A minibinder for a bacterial (2Fe-2S)-binding protein

Target, a (2Fe-2S)-binding protein from Pseudomonadota, possibly a single domain of it: MPIVHMTVPSGKRIELEVKTGTPIMRAAVDAGTEGIIGECGGAAMCGTCHVLVDEAWLDRLPLMSQNEDDMLECTAVPRQANSRLSCQLRMTEELEGLELTLPERQR

Starting binder, 69 residues: GRKEKLRRERRRLREDREEYRRRFEEAAERGEEALREFFEELAEEAGLTEDPEFRYAFFYNYFRIHILQ

Predicted complex (target, then binder):
């Protein structure tokens, strides 16, 4: 099962198992991950699944949709160049080992 | 571009925060349809995608996170 590495707001590093095809946010919510809310269930309808993507991984991510791009302007912690919504990142084998950091808050 | 319209809309909402909070509260009190109409006006000014459900979600969350706090 593919693994995502996450640094949560406390600074703790965790490993999150994410089945291929599953949005990373859904797996994080189901696992009870500190620091992610995911209110909209993965439809890019909220800004509460904000993650910061490690620089080494940026060029390997899928292109951002118009909805995601707009919703990133809504996040509680201001968007950065490496900001994504984890509900829009579906796990693939190519993303095995993906490194993410959660922002200090989602609201 | 598109981002410019959205940034202008956000600036307007921030600069007139109390007025927009009041308008939100009035619309919400009248019900969901009134709130959707209010958000549609804002979404059109901001140049958001034409998906009504997305437009509602965007401004509902924007108000919760940045205006009503």
């Amino acid at each position: 099962m593919p693994i995502v590495h996450m640094t949560v707001p406390s600074g703790k590093r965790i490993e999150l198992e994410v089945k291929t095809g599953t949005p990373i946010m859904r797996a994080a919510v189901d696992a009870g991950t500190e620091g992610i809310i995911g209110e909209c269930g993965g439809a890019a309808m909220c800004g509460t699944c904000h993650v910061l993507v490690d620089e080494a991984w940026l060029d390997r991510l899928p292109l951002m949709s118009q909805n995601e791009d707009d919703m990133l302007e809504c996040t509680a912690v201001p968007r950065q160049a490496n900001s994504r919504l984890s509900c829009q990142l579906r796990m693939t084998e190519e993303l095995e080992g993906l490194e993410l950091t959660l922002p200090e808050r989602q609201r | 571009g598109r981002k410019e319209k959205l940034r202008r809309e956000r600036r307007r909402l921030r600069e007139d925060r109390e007025e927009y909070r009041r308008r939100f509260e009035e619309a919400a009190e009248r019900g969901e349809e009134a709130l959707r109409e209010f958000f549609e006006e804002l979404a059109e000014e901001a140049g958001l995608t034409e998906d009504p459900e997305f437009r509602y979600a965007f401004f509902y969350n924007y108000f919760r996170i940045h205006i009503l706090q």

The site on the target has a helical stretch from Gln66 to Cys74, where the acidic Asp69, Asp70 and Glu73 lie beside the nonpolar Met71 and Cys74. Loops supply the rest, including Glu39 to Thr48, Thr75, Ala76 and Arg107. The binder meets this surface mainly with helices 1 and 4. All structures and outcomes here are computed predictions that no experiment has verified.

Every replacement is in the binder. Each mutant is compared with the parent sequence, meaning the best design up to that point.

1. Phe58Leu shrinks a helix 4 side chain that rests against the target's Asp70, Met71 and Cys74. The replacement is predicted to be damaging. The mutant has no reliable placement on the target, so its contacts cannot be read. Leucine is still hydrophobic, but it may cover this patch less fully than a broad, flat ring.

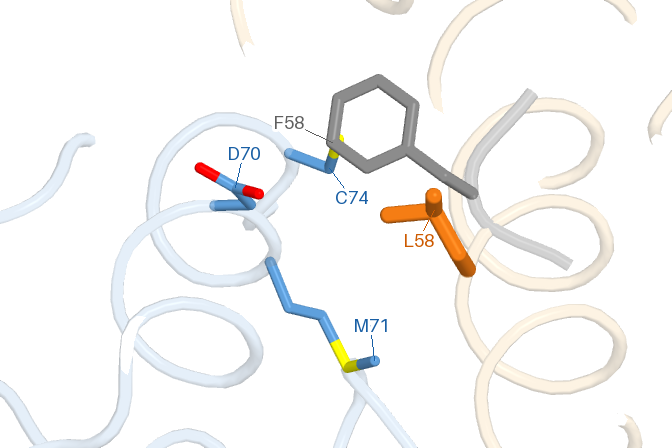
Phe58Leu beside target Asp70, Met71 and Cys74, with the old side chain gray, the new one orange and target residues blue. In every panel, a dashed line is a polar contact in that particular model; only those that persist from model to model count as bonds in the text.

2. Phe54Ser/Ala57Trp/Ile65Met alters helix 4, where Phe54 lies against target Met45, Asn67, Asp70 and Met71, Ala57 grazes both methionines, and Ile65 meets target Ala76. Together they are predicted to destabilize the complex severely, and no dependable binding mode emerges. Losing a ring, crowding a small position or reshaping the isoleucine could each contribute, and this mutant cannot separate them.

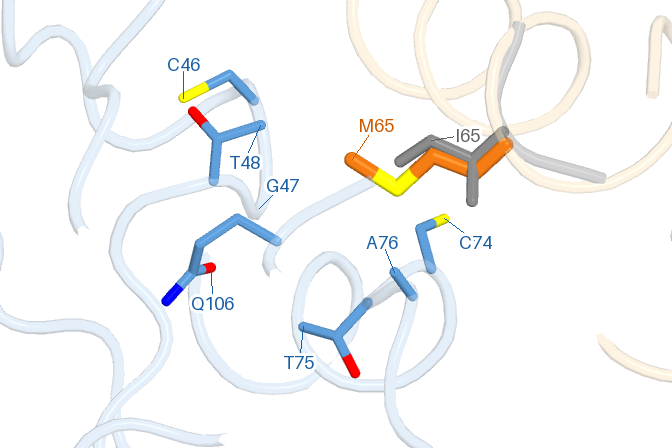
Ile65Met with target Gly47, Thr48, Thr75 and Ala76 among the residues drawn.

3. Ala57Asn puts an amide where a methyl group just reaches target Met45 and Met71. It is predicted to be tolerated, without real gain, and the parent sequence stays. Asn57 makes the same glancing contacts, while the binder loses its Lys3 salt bridge to target Glu73 and its Phe54 contact with target Met45. There seems to be room here for a small polar group.

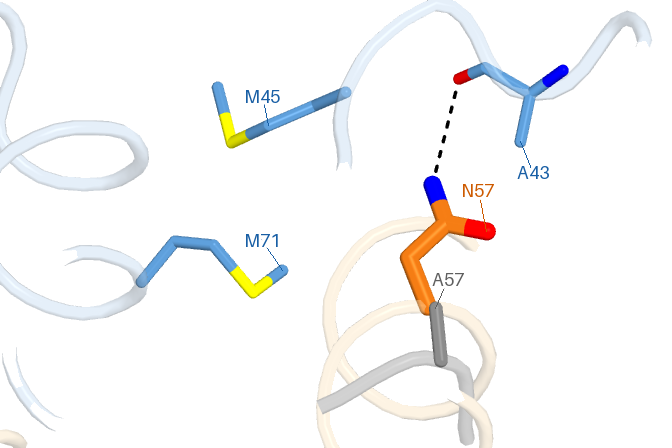
Ala57Asn near target Ala43, Met45 and Met71.

4. Glu25Leu exchanges an acid for a hydrophobic residue in helix 2, at a position with no steady target contact. This is predicted to strengthen binding greatly, and the mutant becomes the parent sequence. Leu25 also stays clear of the target, but the interface shifts. Binder Arg2 gains a hydrogen bond to target Asn67, and Lys3 pairs with target Asp70 and leans on Glu73, while binder Leu6, Leu48 and Phe54 give up some packing. Leucine favors helices and may steady the binder's fold, though the contacts do not establish the cause.

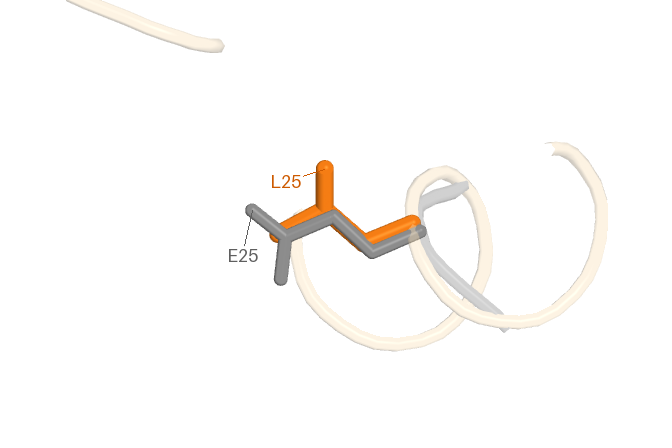
Glu25Leu, with the old binder laid onto the new pose and no target residue near enough to draw.

5. Arg17Lys swaps one basic residue for another in helix 2, away from the interface. Predicted binding is essentially unchanged, so arginine is retained. Lys17 makes no lasting contact either, and a swap that preserves charge at such a position probably disturbs little.

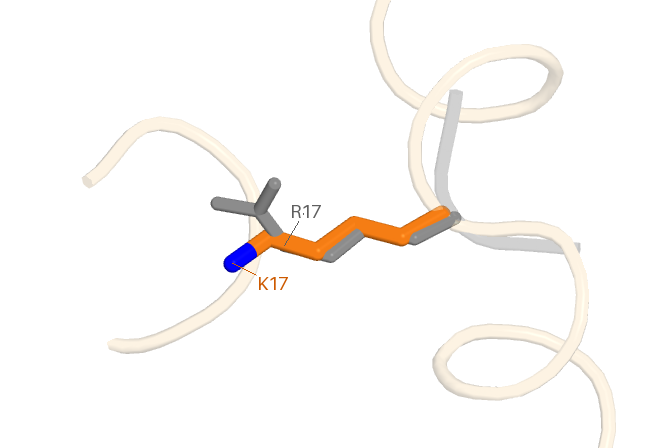
Arg17Lys, with no target residue close enough to show.

6. Tyr60Phe removes the hydroxyl from a helix 4 ring that lies against target Cys40 and Gly41. The complex is predicted to be strongly destabilized. Phe60 no longer holds that loop, and despite some new packing elsewhere, the binder loses the Arg2 and Asp51 hydrogen bonds to target Asn67 and the Lys3 salt bridge to target Asp70. The hydroxyl may help seat the ring against the loop, although no specific hydrogen bond accounts for this.

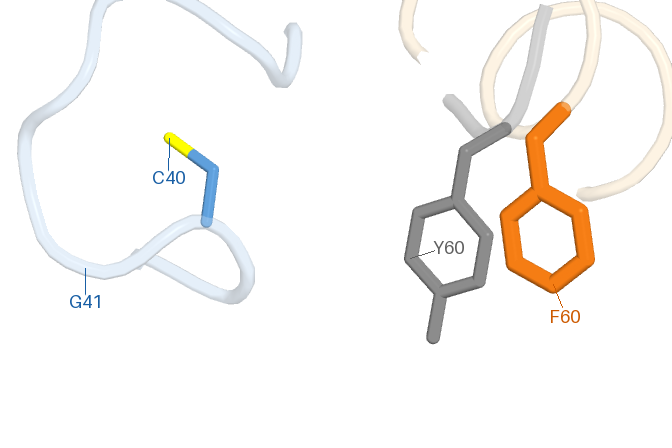
Tyr60Phe next to target Cys40 and Gly41.

7. Asp51Ala/Tyr56Val/Phe58Leu changes a loop residue that hydrogen-bonds to target Asn67, a helix 4 ring on target Ala43, and the ring on target Met71 and Cys74. The set is predicted to be very damaging, and the model cannot dock the mutant with confidence. Phe58Leu was unfavorable alone in mutant 1, so the cost of the other two replacements remains unknown.

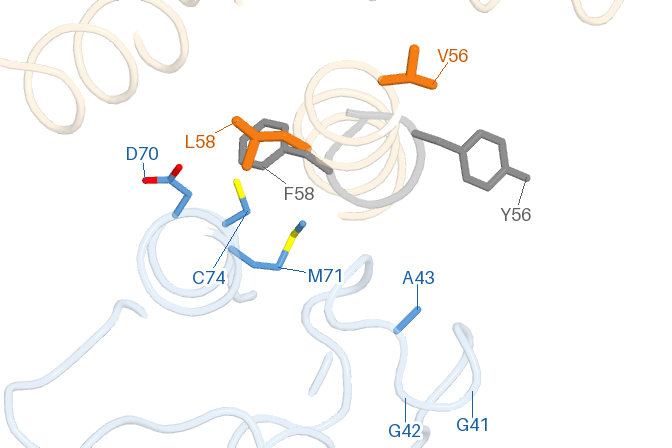
Phe58Leu and Tyr56Val with target Ala43, Met71, Cys74 and their neighbors.

8. Phe58Ile places a branched aliphatic side chain where the ring covers target Met71 and Cys74. It is predicted to weaken binding sharply, leaving the binder's position uncertain. Isoleucine branches next to the backbone, which suits a helix less well, but the result with leucine suggests that the missing ring is the shared problem.

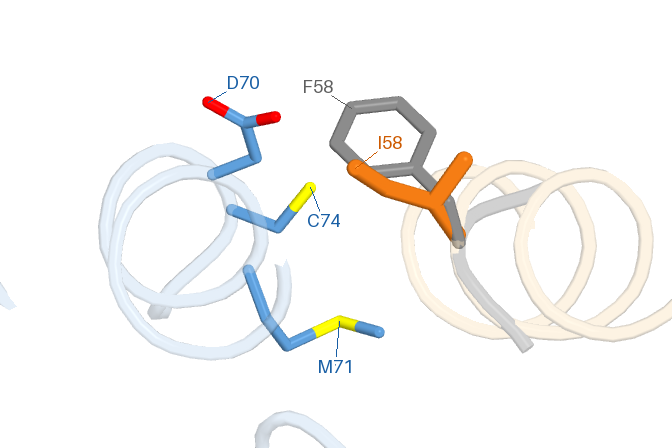
Phe58Ile facing target Asp70, Met71 and Cys74.

9. Arg2Glu reverses a charge in helix 1, where the arginine lies along target Gln66, hydrogen-bonds to Asn67 and forms a salt bridge with Asp70. The reversal is predicted to destabilize the complex. Glu2 loses those interactions and sits near the like charge of target Asp70, as binder Glu50 now does too. The binder's Lys3 bridge to that aspartate also goes. Repulsion from this acidic helix is the likely reason.

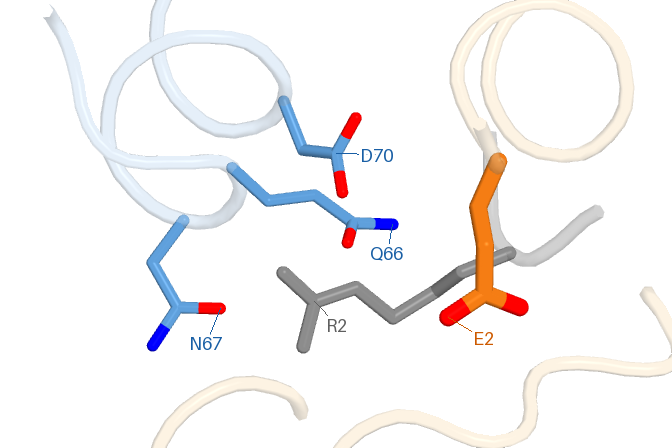
Arg2Glu beside target Gln66, Asn67 and Asp70.

10. Tyr62Leu replaces a helix 4 ring that only brushes target Cys74 in the parent sequence. The prediction is for much weaker binding. Leu62 actually makes firmer contact with that cysteine, but binder Lys3 and Arg10 lose salt bridges to target Asp70 and Glu73, and binder Asp51 releases target Asn67. The ring may support the arrangement of the binder's helices, which a better local contact would not make up for.

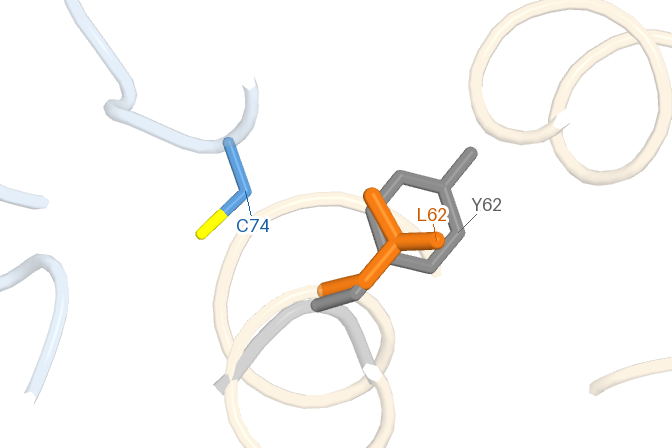
Tyr62Leu near target Cys74.

11. Phe58Leu returns on its own, now in the Glu25Leu background, where the ring contacts target Met71 and Cys74. Here it is predicted to be severely damaging, again without a trustworthy docked structure. Whatever Leu25 contributes, it does not appear to compensate for the lost ring.

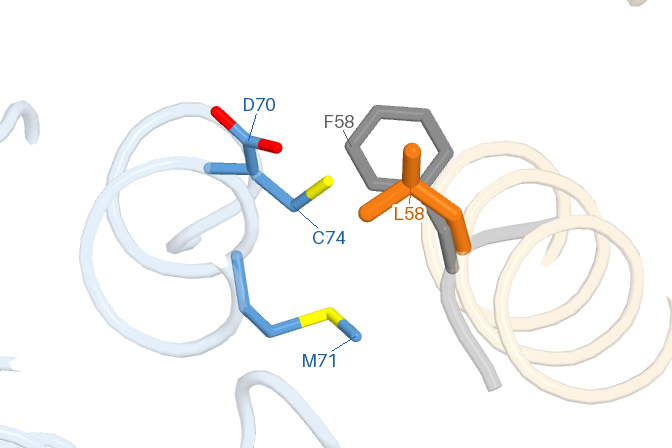
Phe58Leu in the Glu25Leu background, with target Asp70, Met71 and Cys74.

12. Ile65Phe enlarges a helix 4 residue that nestles among target Gly47, Thr48 and Ala76. A large destabilization of the complex is predicted, and no clear placement is found. A space lined by backbone and small side chains probably fits a compact isoleucine better than a rigid ring.

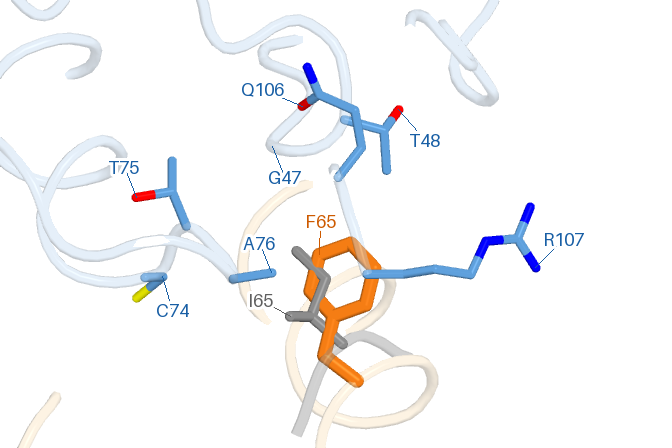
Ile65Phe among target residues including Gly47, Thr48 and Ala76.

13. Asn61His alters a helix 4 amide that hydrogen-bonds to the backbone of target Met45 and Gly47 and touches Cys46. Histidine is predicted to weaken binding greatly, and the mutant's contacts cannot be assigned. Backbone partners demand precise distances and angles, which the bulkier imidazole probably cannot match even though it can form hydrogen bonds.

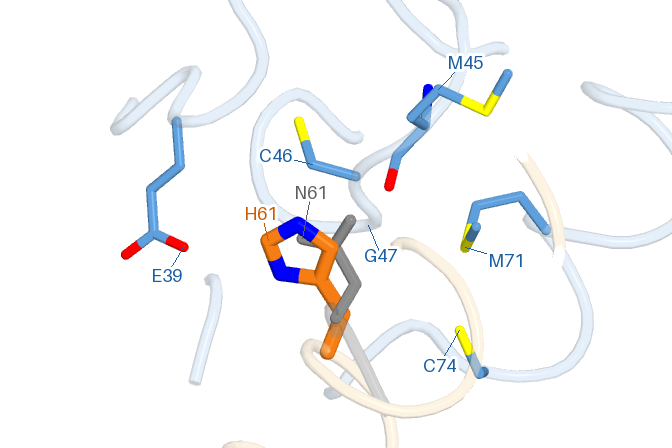
Asn61His by target Met45, Cys46, Gly47 and nearby residues.

14. Phe54Met puts a flexible chain in place of the ring that spans target Asn67, Asp70 and Met71. This is predicted to be highly damaging. Met54 keeps contact with target Asn67 and reaches Met45, but leaves Asp70 and Met71. Other helix 4 residues gain contacts, while binder Arg2 and Lys3 lose some of theirs. The ring's rigid shape may be what holds the binder in register along the target helix.

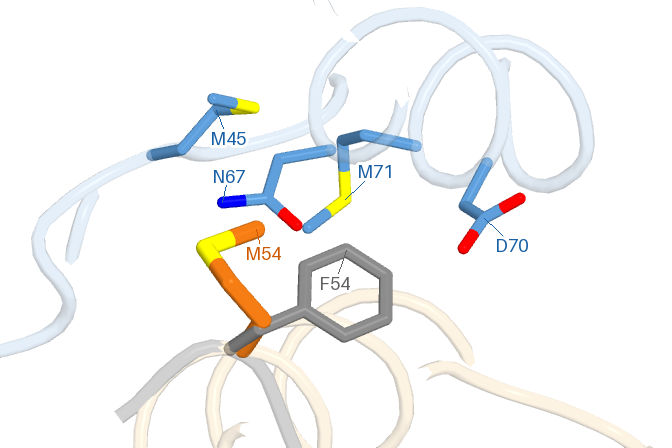
Phe54Met with target Met45, Asn67, Asp70 and Met71.

15. Arg64Leu removes a helix 4 charge that forms a salt bridge with target Glu39. The replacement is predicted to be advantageous and joins the parent sequence. Leu64 lies against target Glu39 and Arg107. Binder Asn61 gains contact with target Met71 as Phe58 loses it, and binder Ile65 reaches target Thr75. In the starting design Arg64 was also close to target Arg107, so leucine may avoid a repulsion while using the nonpolar stems of both charged side chains.

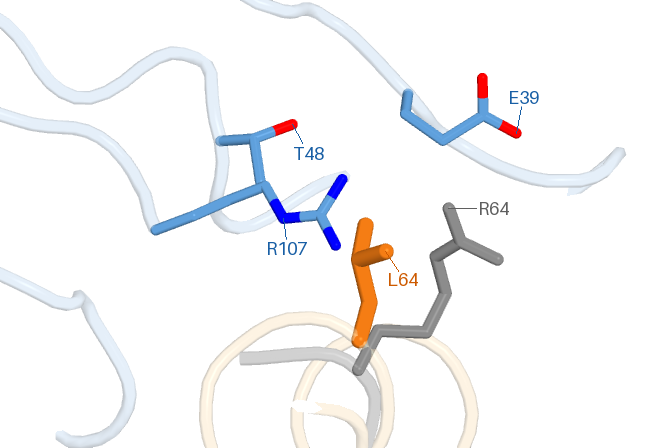
Arg64Leu near target Glu39, Thr48 and Arg107.

16. Leu13Ile/Glu44Arg/Tyr62Phe combines positions in helices 1 and 3 that make no steady target contact with the ring that skims target Cys74. The combination is predicted to stabilize the complex, and all three replacements are carried forward. Ile13 and Arg44 remain off the target, and Phe62 touches it as lightly as tyrosine did. Binder Phe58 regains target Met71, while Asn61 loses its hydrogen bond to target Met45. These contacts do not explain the gain, and no single replacement can be credited. Read alongside mutant 10, however, the result suggests that position 62 needs its ring more than its hydroxyl.

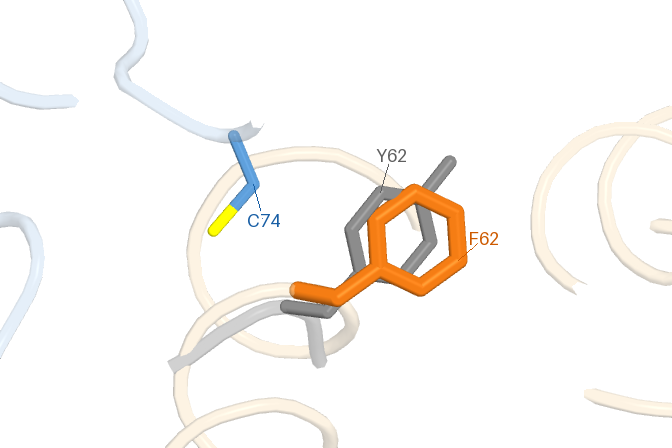
Tyr62Phe beside target Cys74.

17. Phe38Leu shrinks a helix 3 residue that has no regular contact with the target. Binding is predicted to weaken substantially. Leu38 makes no contact either, yet binder Arg2 and Asp51 lose their hydrogen bonds to target Asn67, and Lys3 its bridge to target Asp70, despite added packing elsewhere. Phe38 may be part of the core that positions the interface helices.

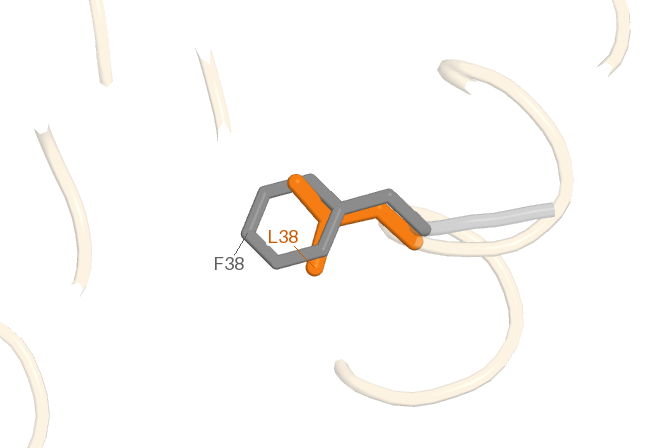
Phe38Leu, with the old binder laid onto the new pose and no target residue within drawing range.

18. Arg2Ile/Phe58Trp/Asn61Glu changes the arginine on target Gln66, Asn67 and Asp70, the ring on target Met71 and Cys74, and the amide that touches target Cys46 and Met71 and hydrogen-bonds to Gly47. The mutant is predicted to destabilize the complex severely and has no convincing docked arrangement. A lost salt bridge, an oversized ring and an acid facing backbone are all plausible causes, but none is isolated.

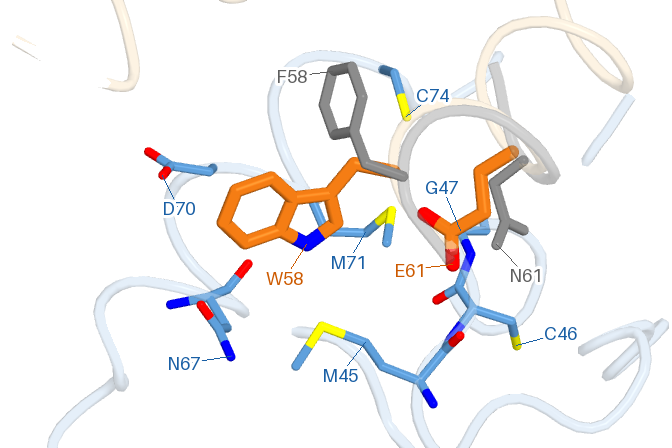
Asn61Glu and Phe58Trp laid onto the earlier design's pose, with target Met45, Cys46, Gly47, Met71 and Cys74 among the residues drawn.

The best design is mutant 16, which carries Leu13Ile/Glu25Leu/Glu44Arg/Tyr62Phe/Arg64Leu. It is predicted to bind much more strongly than the starting design, and its interface is modelled with confidence.

Final binder: GRKEKLRRERRRIREDREEYRRRFLEAAERGEEALREFFEELAREAGLTEDPEFRYAFFYNFFLIHILQ

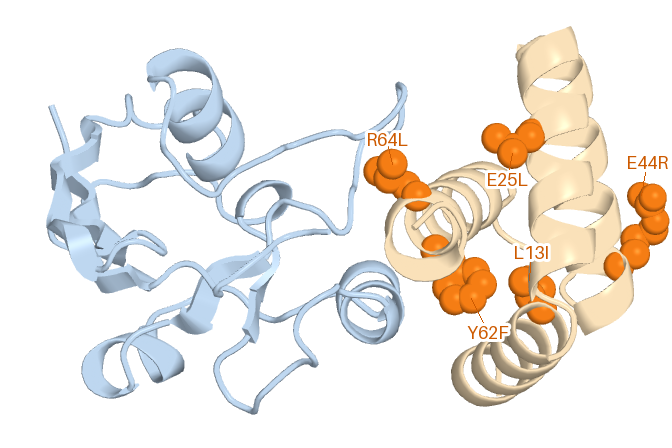
The whole final complex, with the target pale blue, the binder pale orange and side chains that differ from the start as orange spheres.

For this target, the predictions favor basic residues on binder helix 1. Arg2, Lys3, Arg7 and Arg10 between them pair with target Asp69, Asp70 and Glu73, while binder Asp51 shares target Asn67 with Arg2. On helix 4 they favor phenylalanine at 54 and 58 over target Met71 and its neighbors, tyrosine at 60 against target Cys40 and Gly41, and a small amide at 61 for the backbone of target Gly47. Leucine suits position 64 beside target Glu39 and Arg107, a compact isoleucine suits 65, and binder His66 hydrogen-bonds to the backbone of target Cys74. Behind the interface, Leu25, Phe38 and an aromatic residue at 62 are favored, probably as structural support.

The predictions argue against an acid at binder position 2, aliphatic substitutes for the rings at 38, 54, 58 or 62, removal of the Tyr60 hydroxyl, and bulky rings at 61 or 65.